Substitutions in a nanobody against the metalloprotease SPCC1442.07c

Target, from the Schizosaccharomyces pombe ubiquitin and WLM domain-containing metalloprotease SPCC1442.07c: GSIYTFNELVVLDYPHKDRALRYLERLRDDTGIKKIMDSHRWTVPLLSEMDPAEHTRHDSKTLGLNHNQGAHIELRLRTDRYDGFRDYKTVKSTLIHQLTHNVHGEHDSSFWELFRQLTKEADAADLL

Starting nanobody: EVQLVESGGGLVQAGGSLRLSCVASGIISDDHSHAWYRQPPGNERDWVATIFLDIGVYADSVKGRFTVSRDNAKNTLYLQMNSLEPEDTATYYCWDDNRKIWGQGTLVTVSS

Predicted starting complex, target first:
């Protein structure tokens, strides 16, 4: 398979963790995500589930984080530590947002321009 | 304020090993993204390894030779470096990406 992918998928040890793992696998294998990863030659060594509770983060309302310029991306998959999961389309958009941070650290005009472009690339690939 | 202090650097022959330590003055949480970086002479800092929930991930240039680990009881991160090459010569830095703090660095020199 392509080397432009997410190498390790890690979920937290909460109920329904097999569903959380399948969620990350769905994102990794998403046609649009695969397309933008290939086009931009991105490899993300670690993609992980973000804890839905505030105790483990300085901003628990954050939906995703990009650590070390894409070496480690976290995504909030859940609304709670049990069986609440966020809408797929919203989480996919969050992932594209975090991938944009591979290039732009600040939310300036260049960031948003790239985010919109990546979203268009992913959407176009889904139609094929 | 949390501080990070690296130690364990030094001069080593190619093929040798070193273990770097990074001691934090505060609590190290396993759900933080902690990393090692290195800065070769005259170059930018390069990502080396990250540890999160006891899962280590590595730059291609060090895979199979370096191992990152954490001892939460001692508030210490480790980088075990084996099969060292002259290209590994650099100042090595500990980084807490959640707190956005760097250590002061420890120099590793690998002689051929």

The site spans target strands and loops, mixing nonpolar Val10, Leu12, Pro45 and Leu46 with polar His67, Asn68 and His72 and acidic Glu8, Asp51, Glu54 and Glu74. All structures and effects on binding here are computed predictions, not measurements. Numbering is sequential along each chain, not by an antibody scheme. Substitutions are always in the binder, and each mutant is built on and compared with the running best.

Q: What does p.Phe52Thr/p.Asp97His do? Phe52 in CDR2 lies against target Leu46, Ser48, His72 and Glu74. Asp97 in CDR3 hydrogen-bonds to target His67 and touches Asn68.

A: Predicted affinity is lower. The mutant cannot be placed reliably, so its contacts are unknown. Losing the broad aromatic contact is a plausible cause, but either substitution could be responsible.

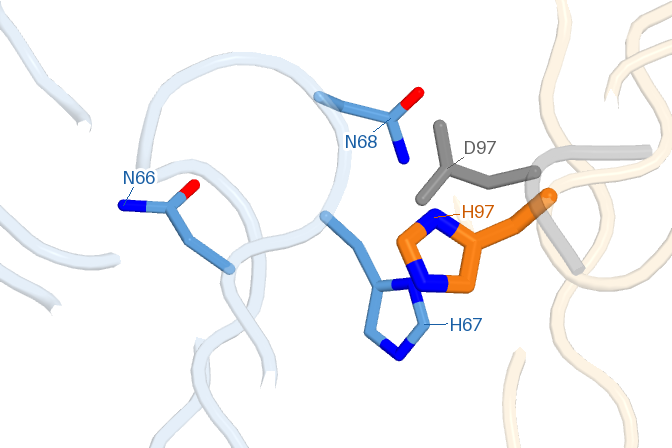
Substitution p.Asp97His, overlaid on the earlier pose near target His67 and Asn68, with the old side chain gray, the new orange and the target blue. Only one of the repeated predictions is pictured each time, with dashes for its possible hydrogen bonds; the text follows the consensus of the predictions, so the two can differ.

Q: How does p.Asp31Tyr/p.Trp95Asn fare? Asp31 in CDR1 forms a salt bridge with target Arg57, and Trp95 in CDR3 hydrogen-bonds to target Asn68.

A: It is far superior by the score and becomes the running best. Tyr31 rests against target Leu12, Tyr14 and Asp51 and hydrogen-bonds to the Asp13 backbone. Binder Asn95 makes no lasting contact, while Phe52 gains target Val10 and Leu12. A ring probably suits this partly nonpolar, partly acidic patch better than a carboxylate, though removing the tryptophan may also contribute.

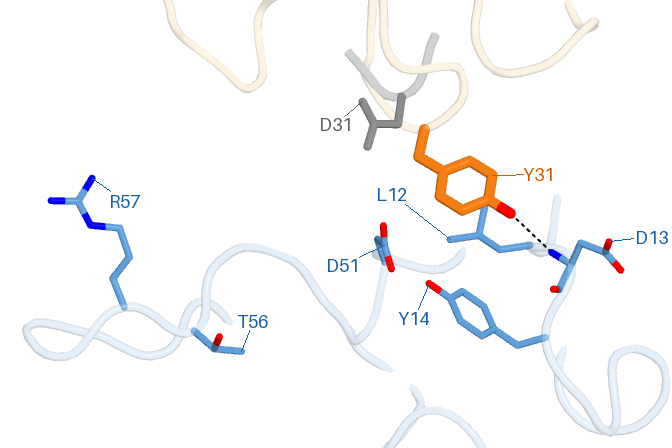
Substitution p.Asp31Tyr with target Leu12, Asp13, Tyr14, Asp51 and Arg57.

Q: What follows from p.Phe52Tyr/p.Asn98His? Phe52 touches target Val10, Leu12, Leu46, Ser48 and His72, and Asn98 in CDR3 hydrogen-bonds to target Glu74.

A: Predicted affinity is about the same, and neither is kept. Tyr52 bonds to the target Glu49 backbone but loses Leu12. His98 retains the bond to target Glu74 and touches His67. Gains and losses may cancel.

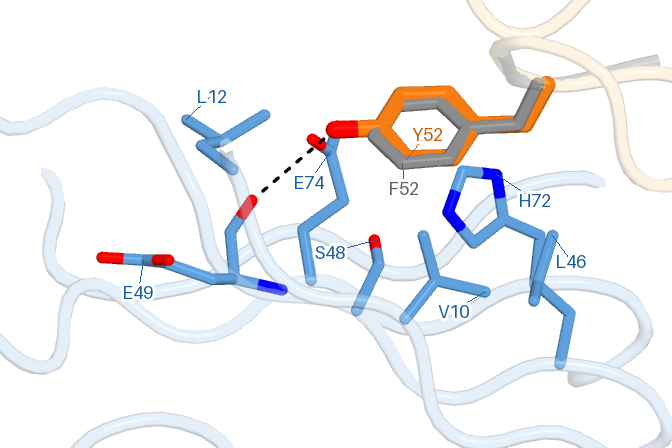
Substitution p.Phe52Tyr with target Val10, Leu12, Leu46, Glu49 and His72.

Q: What about p.Tyr31Leu/p.Asp54Thr? Tyr31 contacts target Leu12, Asp13, Tyr14 and Asp51, while binder Asp54 in CDR2 has no consistent partner.

A: The pair is predicted to strengthen binding and is carried forward. Leu31 keeps only target Leu12 and Asp51, and Thr54 also lacks a partner. Binder Trp47, Leu53 and Val57 gain target Pro45, Leu12 and Glu8, respectively. The substituted residues' own contacts do not explain the gain; shedding a negative charge near an acidic site might.

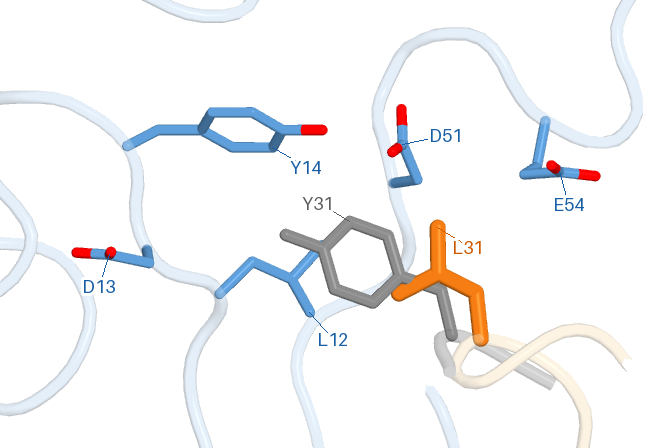
Substitution p.Tyr31Leu with target Leu12, Asp13, Tyr14 and Asp51.

Q: What does p.Asn95Thr/p.Asn98Met do? In the running best, Asn95 only grazes target Asn68, and Asn98 brushes target Leu65, His67 and Glu74.

A: The mutant is about level by the score and is set aside. Thr95 holds no contact, while Met98 lies against target Glu54, Thr56 and Leu65. Binder Lys100 comes near target Arg57, and repulsion may offset the added packing.

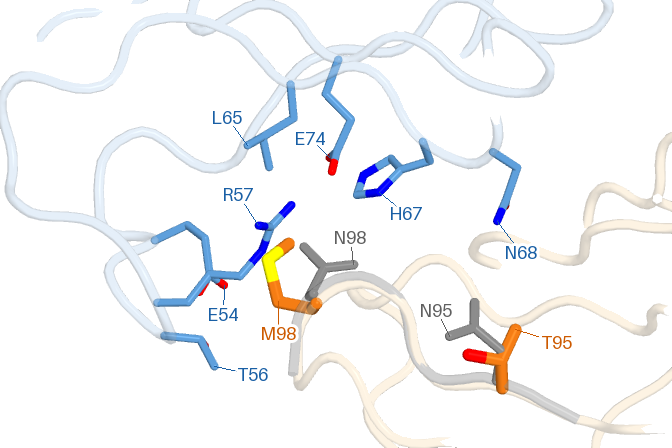
Substitutions p.Asn95Thr/p.Asn98Met with target Glu54, Thr56, Arg57, Leu65 and Asn68.

Q: How does p.Thr50Asn/p.Leu53Ile in CDR2 fare? Thr50 lightly touches target Asn68, Ala71 and His72, and Leu53 rests on target Leu12.

A: It is predicted to weaken binding and is dropped. Binder Asn50 and Asn95 both hydrogen-bond to target Asn68, but Ile53 scarcely reaches target Val10 and Leu12. The new bonds, which must compete with water, may not repay the lost nonpolar contact.

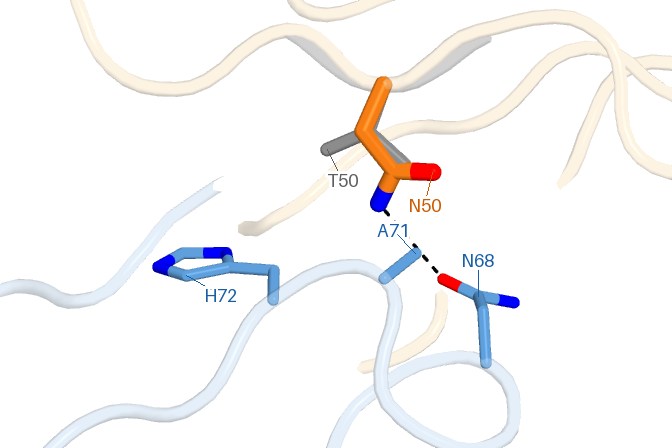
Substitution p.Thr50Asn with target Asn68, Ala71 and His72.

Q: What comes of p.Ser33Thr/p.Asn95Thr? Ser33 in CDR1 sits against target His67 and His72, hydrogen-bonding to the latter. Asn95 grazes target Asn68.

A: Predicted affinity hardly changes, so the running best stands. Thr33 bonds to both target histidines, and Thr95 remains marginal. Binder Leu31 and Phe52 lose target Leu12, perhaps cancelling the polar gain.

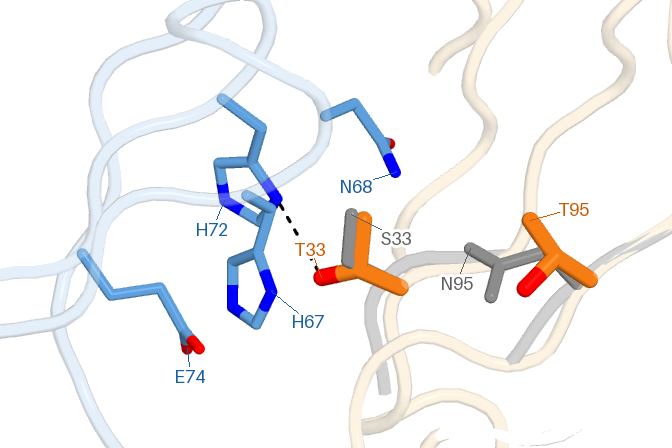
Substitutions p.Ser33Thr/p.Asn95Thr with target His67, Asn68 and His72.

Q: And p.Ser33Trp/p.Ile55Glu? Ser33 contacts the same target histidines, and Ile55 in CDR2 lies against target Glu8 and Val10.

A: This mutant is far inferior by the score and is discarded. No dependable pose emerges to explain why. Tryptophan may be too bulky beside the histidines, and glutamate may be repelled by target Glu8.

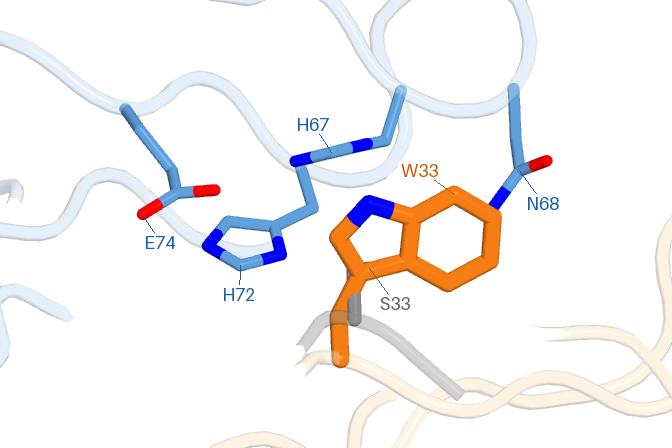
Substitution p.Ser33Trp, overlaid on the earlier pose near target His67 and His72.

Q: What does p.Leu31Lys/p.Ile55Asn do? Leu31 touches target Leu12 and Asp51, and Ile55 touches target Glu8 and Val10.

A: Binding is predicted to stay much the same, and the pair is not kept. Lys31 forms a salt bridge with target Asp51 and a hydrogen bond to Tyr14, but leaves Leu12. Asn55 bonds to target Glu8 and still meets Val10. Polar contacts seem to make up for lost packing.

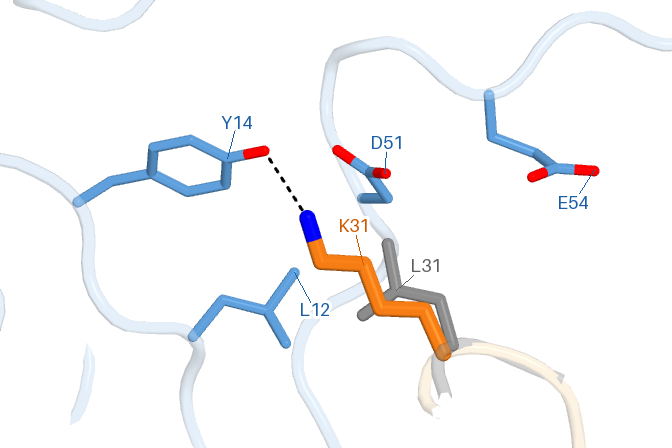
Substitution p.Leu31Lys with target Leu12, Tyr14 and Asp51.

Q: How does p.Leu31Tyr/p.Leu53Val fare? Both leucines touch target Leu12, and Leu31 also meets target Asp51.

A: Predicted affinity is higher, making this the running best. Tyr31 again covers target Leu12, Tyr14 and Asp51 and bonds to the Asp13 backbone. Val53 settles on target Val10, and binder His32 gains a hydrogen bond to target Glu54. Broader coverage may help, but tyrosine cannot take sole credit, since an earlier mutant improved while losing it.

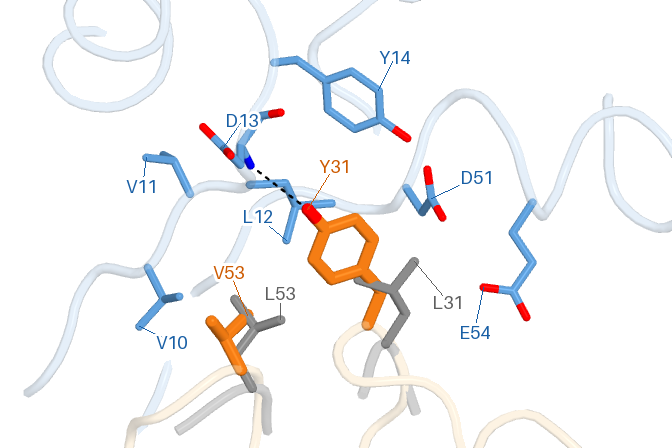
Substitutions p.Leu31Tyr/p.Leu53Val with target Val10, Leu12, Asp13, Tyr14 and Asp51.

Q: What follows from p.Tyr31Asp/p.Asp97Glu? Tyr31 holds the contacts just described, and Asp97 hydrogen-bonds to target His67.

A: Predicted affinity is much lower, and the running best stays. Asp31 keeps target Leu12 but brings its negative charge near target Asp51. Glu97 touches target His67 without the hydrogen bond, and binder His32 loses its bond too. Repulsion and lost bonds probably combine.

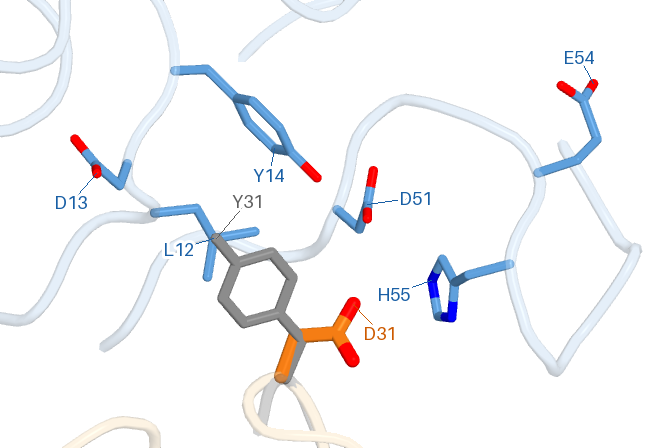
Substitution p.Tyr31Asp with target Leu12, Tyr14, Asp51 and Glu54.

Q: What about p.Tyr31Gly/p.Ser33Ile? Tyr31 spans target Leu12, Tyr14 and Asp51, and Ser33 hydrogen-bonds to target His72.

A: The pair is predicted to weaken binding greatly and is dropped. Gly31 hardly reaches target Leu12, and Ile33 meets target His72 and Glu74 with no hydroxyl to offer. Losing both the ring's packing and the serine's bond is the likely cost.

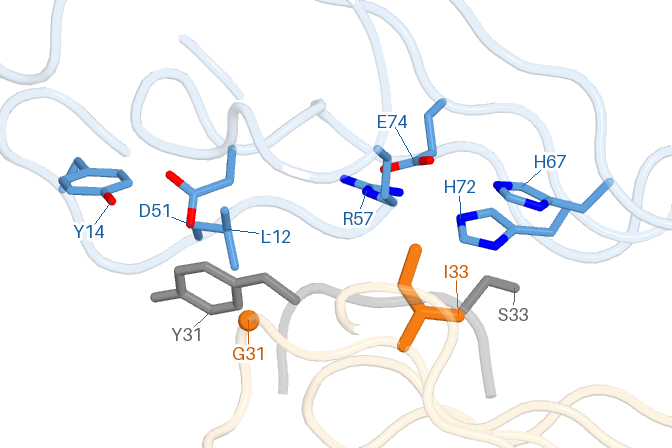
Substitutions p.Tyr31Gly/p.Ser33Ile with target Leu12, Tyr14, His67, His72 and Glu74.

Q: What comes of p.Tyr31Ile/p.Asp97Tyr? Tyr31 engages target Leu12 through Tyr14 and Asp51, while Asp97 bonds to target His67.

A: By the score it is far inferior, and it is not kept. Ile31 retains only target Leu12 and Asp51. Tyr97 lies on target Leu65 and His67, bonding to the Asn66 backbone instead of His67. Since leucine at binder position 31 is tolerated with the same partners, suspicion falls on Tyr97 or on isoleucine's different branching.

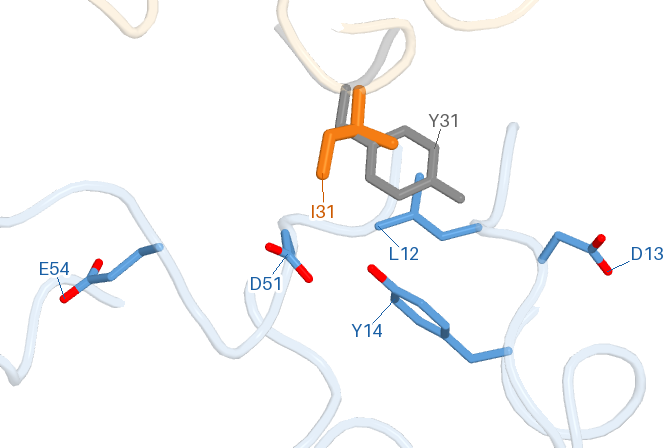
Substitution p.Tyr31Ile with target Leu12, Asp13, Tyr14 and Asp51.

Q: What does p.Tyr31Asp/p.Thr54Asp do? Tyr31 covers the patch around target Leu12, and binder Thr54 has no regular contact.

A: Predicted affinity is far lower, so neither is retained. Asp31 touches target Leu12 but sits close to acidic target Asp51 and Glu54. Binder Asp54 finds no partner. Repulsion and lost packing at position 31 seem the main problem, though the second charge may add to it.

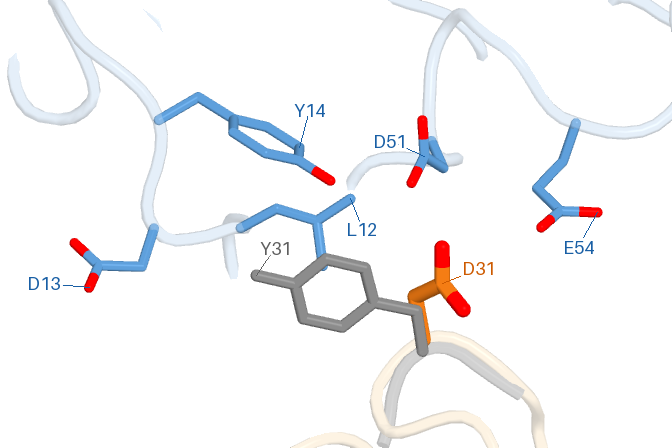
Substitution p.Tyr31Asp with target Leu12, Asp13, Asp51 and Glu54.

Q: How does p.Ser29Gly/p.Ala35Asn fare? Neither CDR1 residue consistently touches the target.

A: It is roughly equal by the score and is set aside. Gly29 stays out of contact, while Asn35 hydrogen-bonds to target Asn68. Binder Ser33 and Val57 lose packing against target His72 and Glu8, respectively, which may balance the new bond.

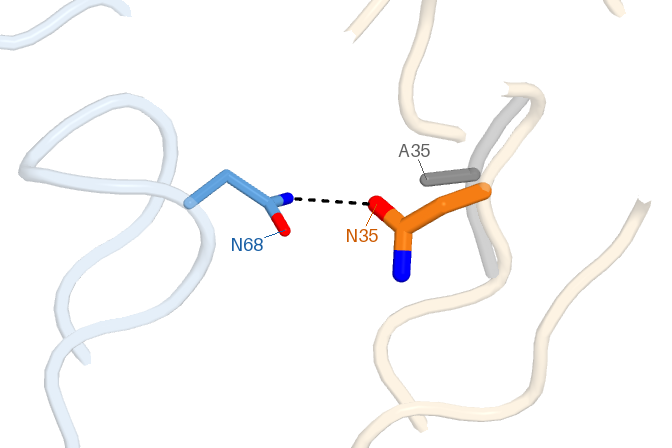
Substitution p.Ala35Asn with target Asn68.

Q: And p.Tyr31Arg/p.Asn98Asp? Tyr31 lies over target Leu12, Tyr14 and Asp51, and Asn98 hydrogen-bonds to target Glu74.

A: Predicted affinity is essentially unchanged, and the running best stands. Arg31 touches target Leu12 and forms a salt bridge with Asp51, whereas Asp98 faces the like charge of target Glu74. Attraction at one position may offset repulsion at the other.

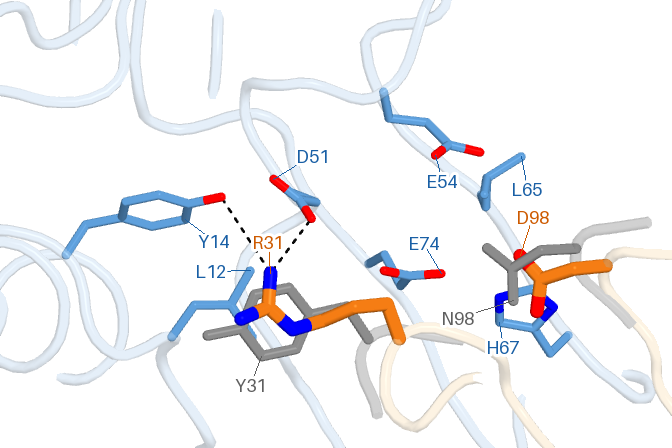
Substitutions p.Tyr31Arg/p.Asn98Asp with target Leu12, Asp51 and Glu74.

Q: What follows from p.Ser29Ala/p.Phe52Leu? Ser29 has no stable partner, while Phe52 touches target Val10, Leu12, Leu46, Ser48 and His72.

A: The mutant is inferior by the score and is dropped. Ala29 remains unengaged, Leu52 loses target Leu12 and Ser48, and binder Val53 loses target Val10. Leucine probably covers these strands less well than a flat ring.

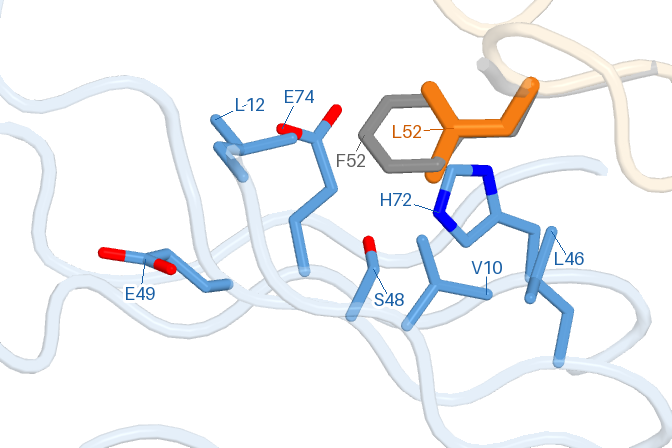
Substitution p.Phe52Leu with target Val10, Leu12, Leu46, Ser48 and His72.

The overall best design carries p.Asp31Tyr/p.Leu53Val/p.Asp54Thr/p.Trp95Asn. Its predicted affinity is far higher than the starting nanobody's, and its interface is modelled with confidence.

Final sequence: EVQLVESGGGLVQAGGSLRLSCVASGIISDYHSHAWYRQPPGNERDWVATIFVTIGVYADSVKGRFTVSRDNAKNTLYLQMNSLEPEDTATYYCNDDNRKIWGQGTLVTVSS

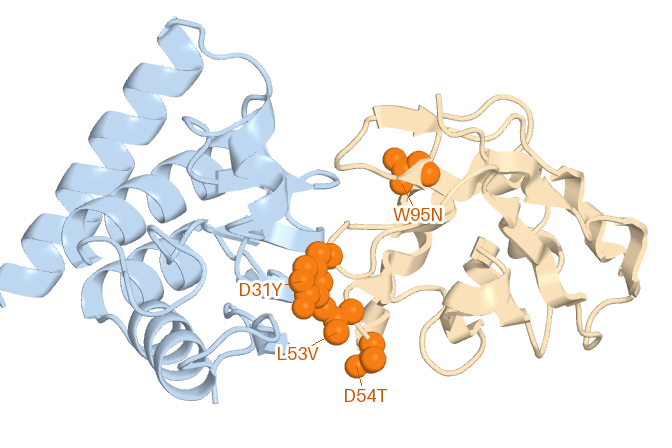
The final complex, with the target pale blue, the binder pale orange and side chains that differ from the start as orange spheres.

Because substitutions come in pairs, the lessons for single positions are inferences. The predictions favor tyrosine at binder position 31, covering target Leu12, Tyr14 and Asp51 and bonding to the Asp13 backbone, although leucine, lysine and arginine appear tolerated. They also favor an aromatic ring at binder 52, with Val53, Ile55 and Val57 extending the packing over target Val10 and Leu46. Beside target His67 and His72, they prefer a small hydroxyl side chain at binder 33 and aspartate at 97. Binder His32 and Asn98 bond to target Glu54 and Glu74, while framework Tyr37 and Trp47 rest on target Asn68.

The predictions give no clear reward for extra hydrogen bonds to target Asn68. They argue against aspartate or glycine at binder 31, bulky residues at 33, smaller side chains at 52, replacing Asp97, and probably added negative charge at 54 or 55 near this acidic site.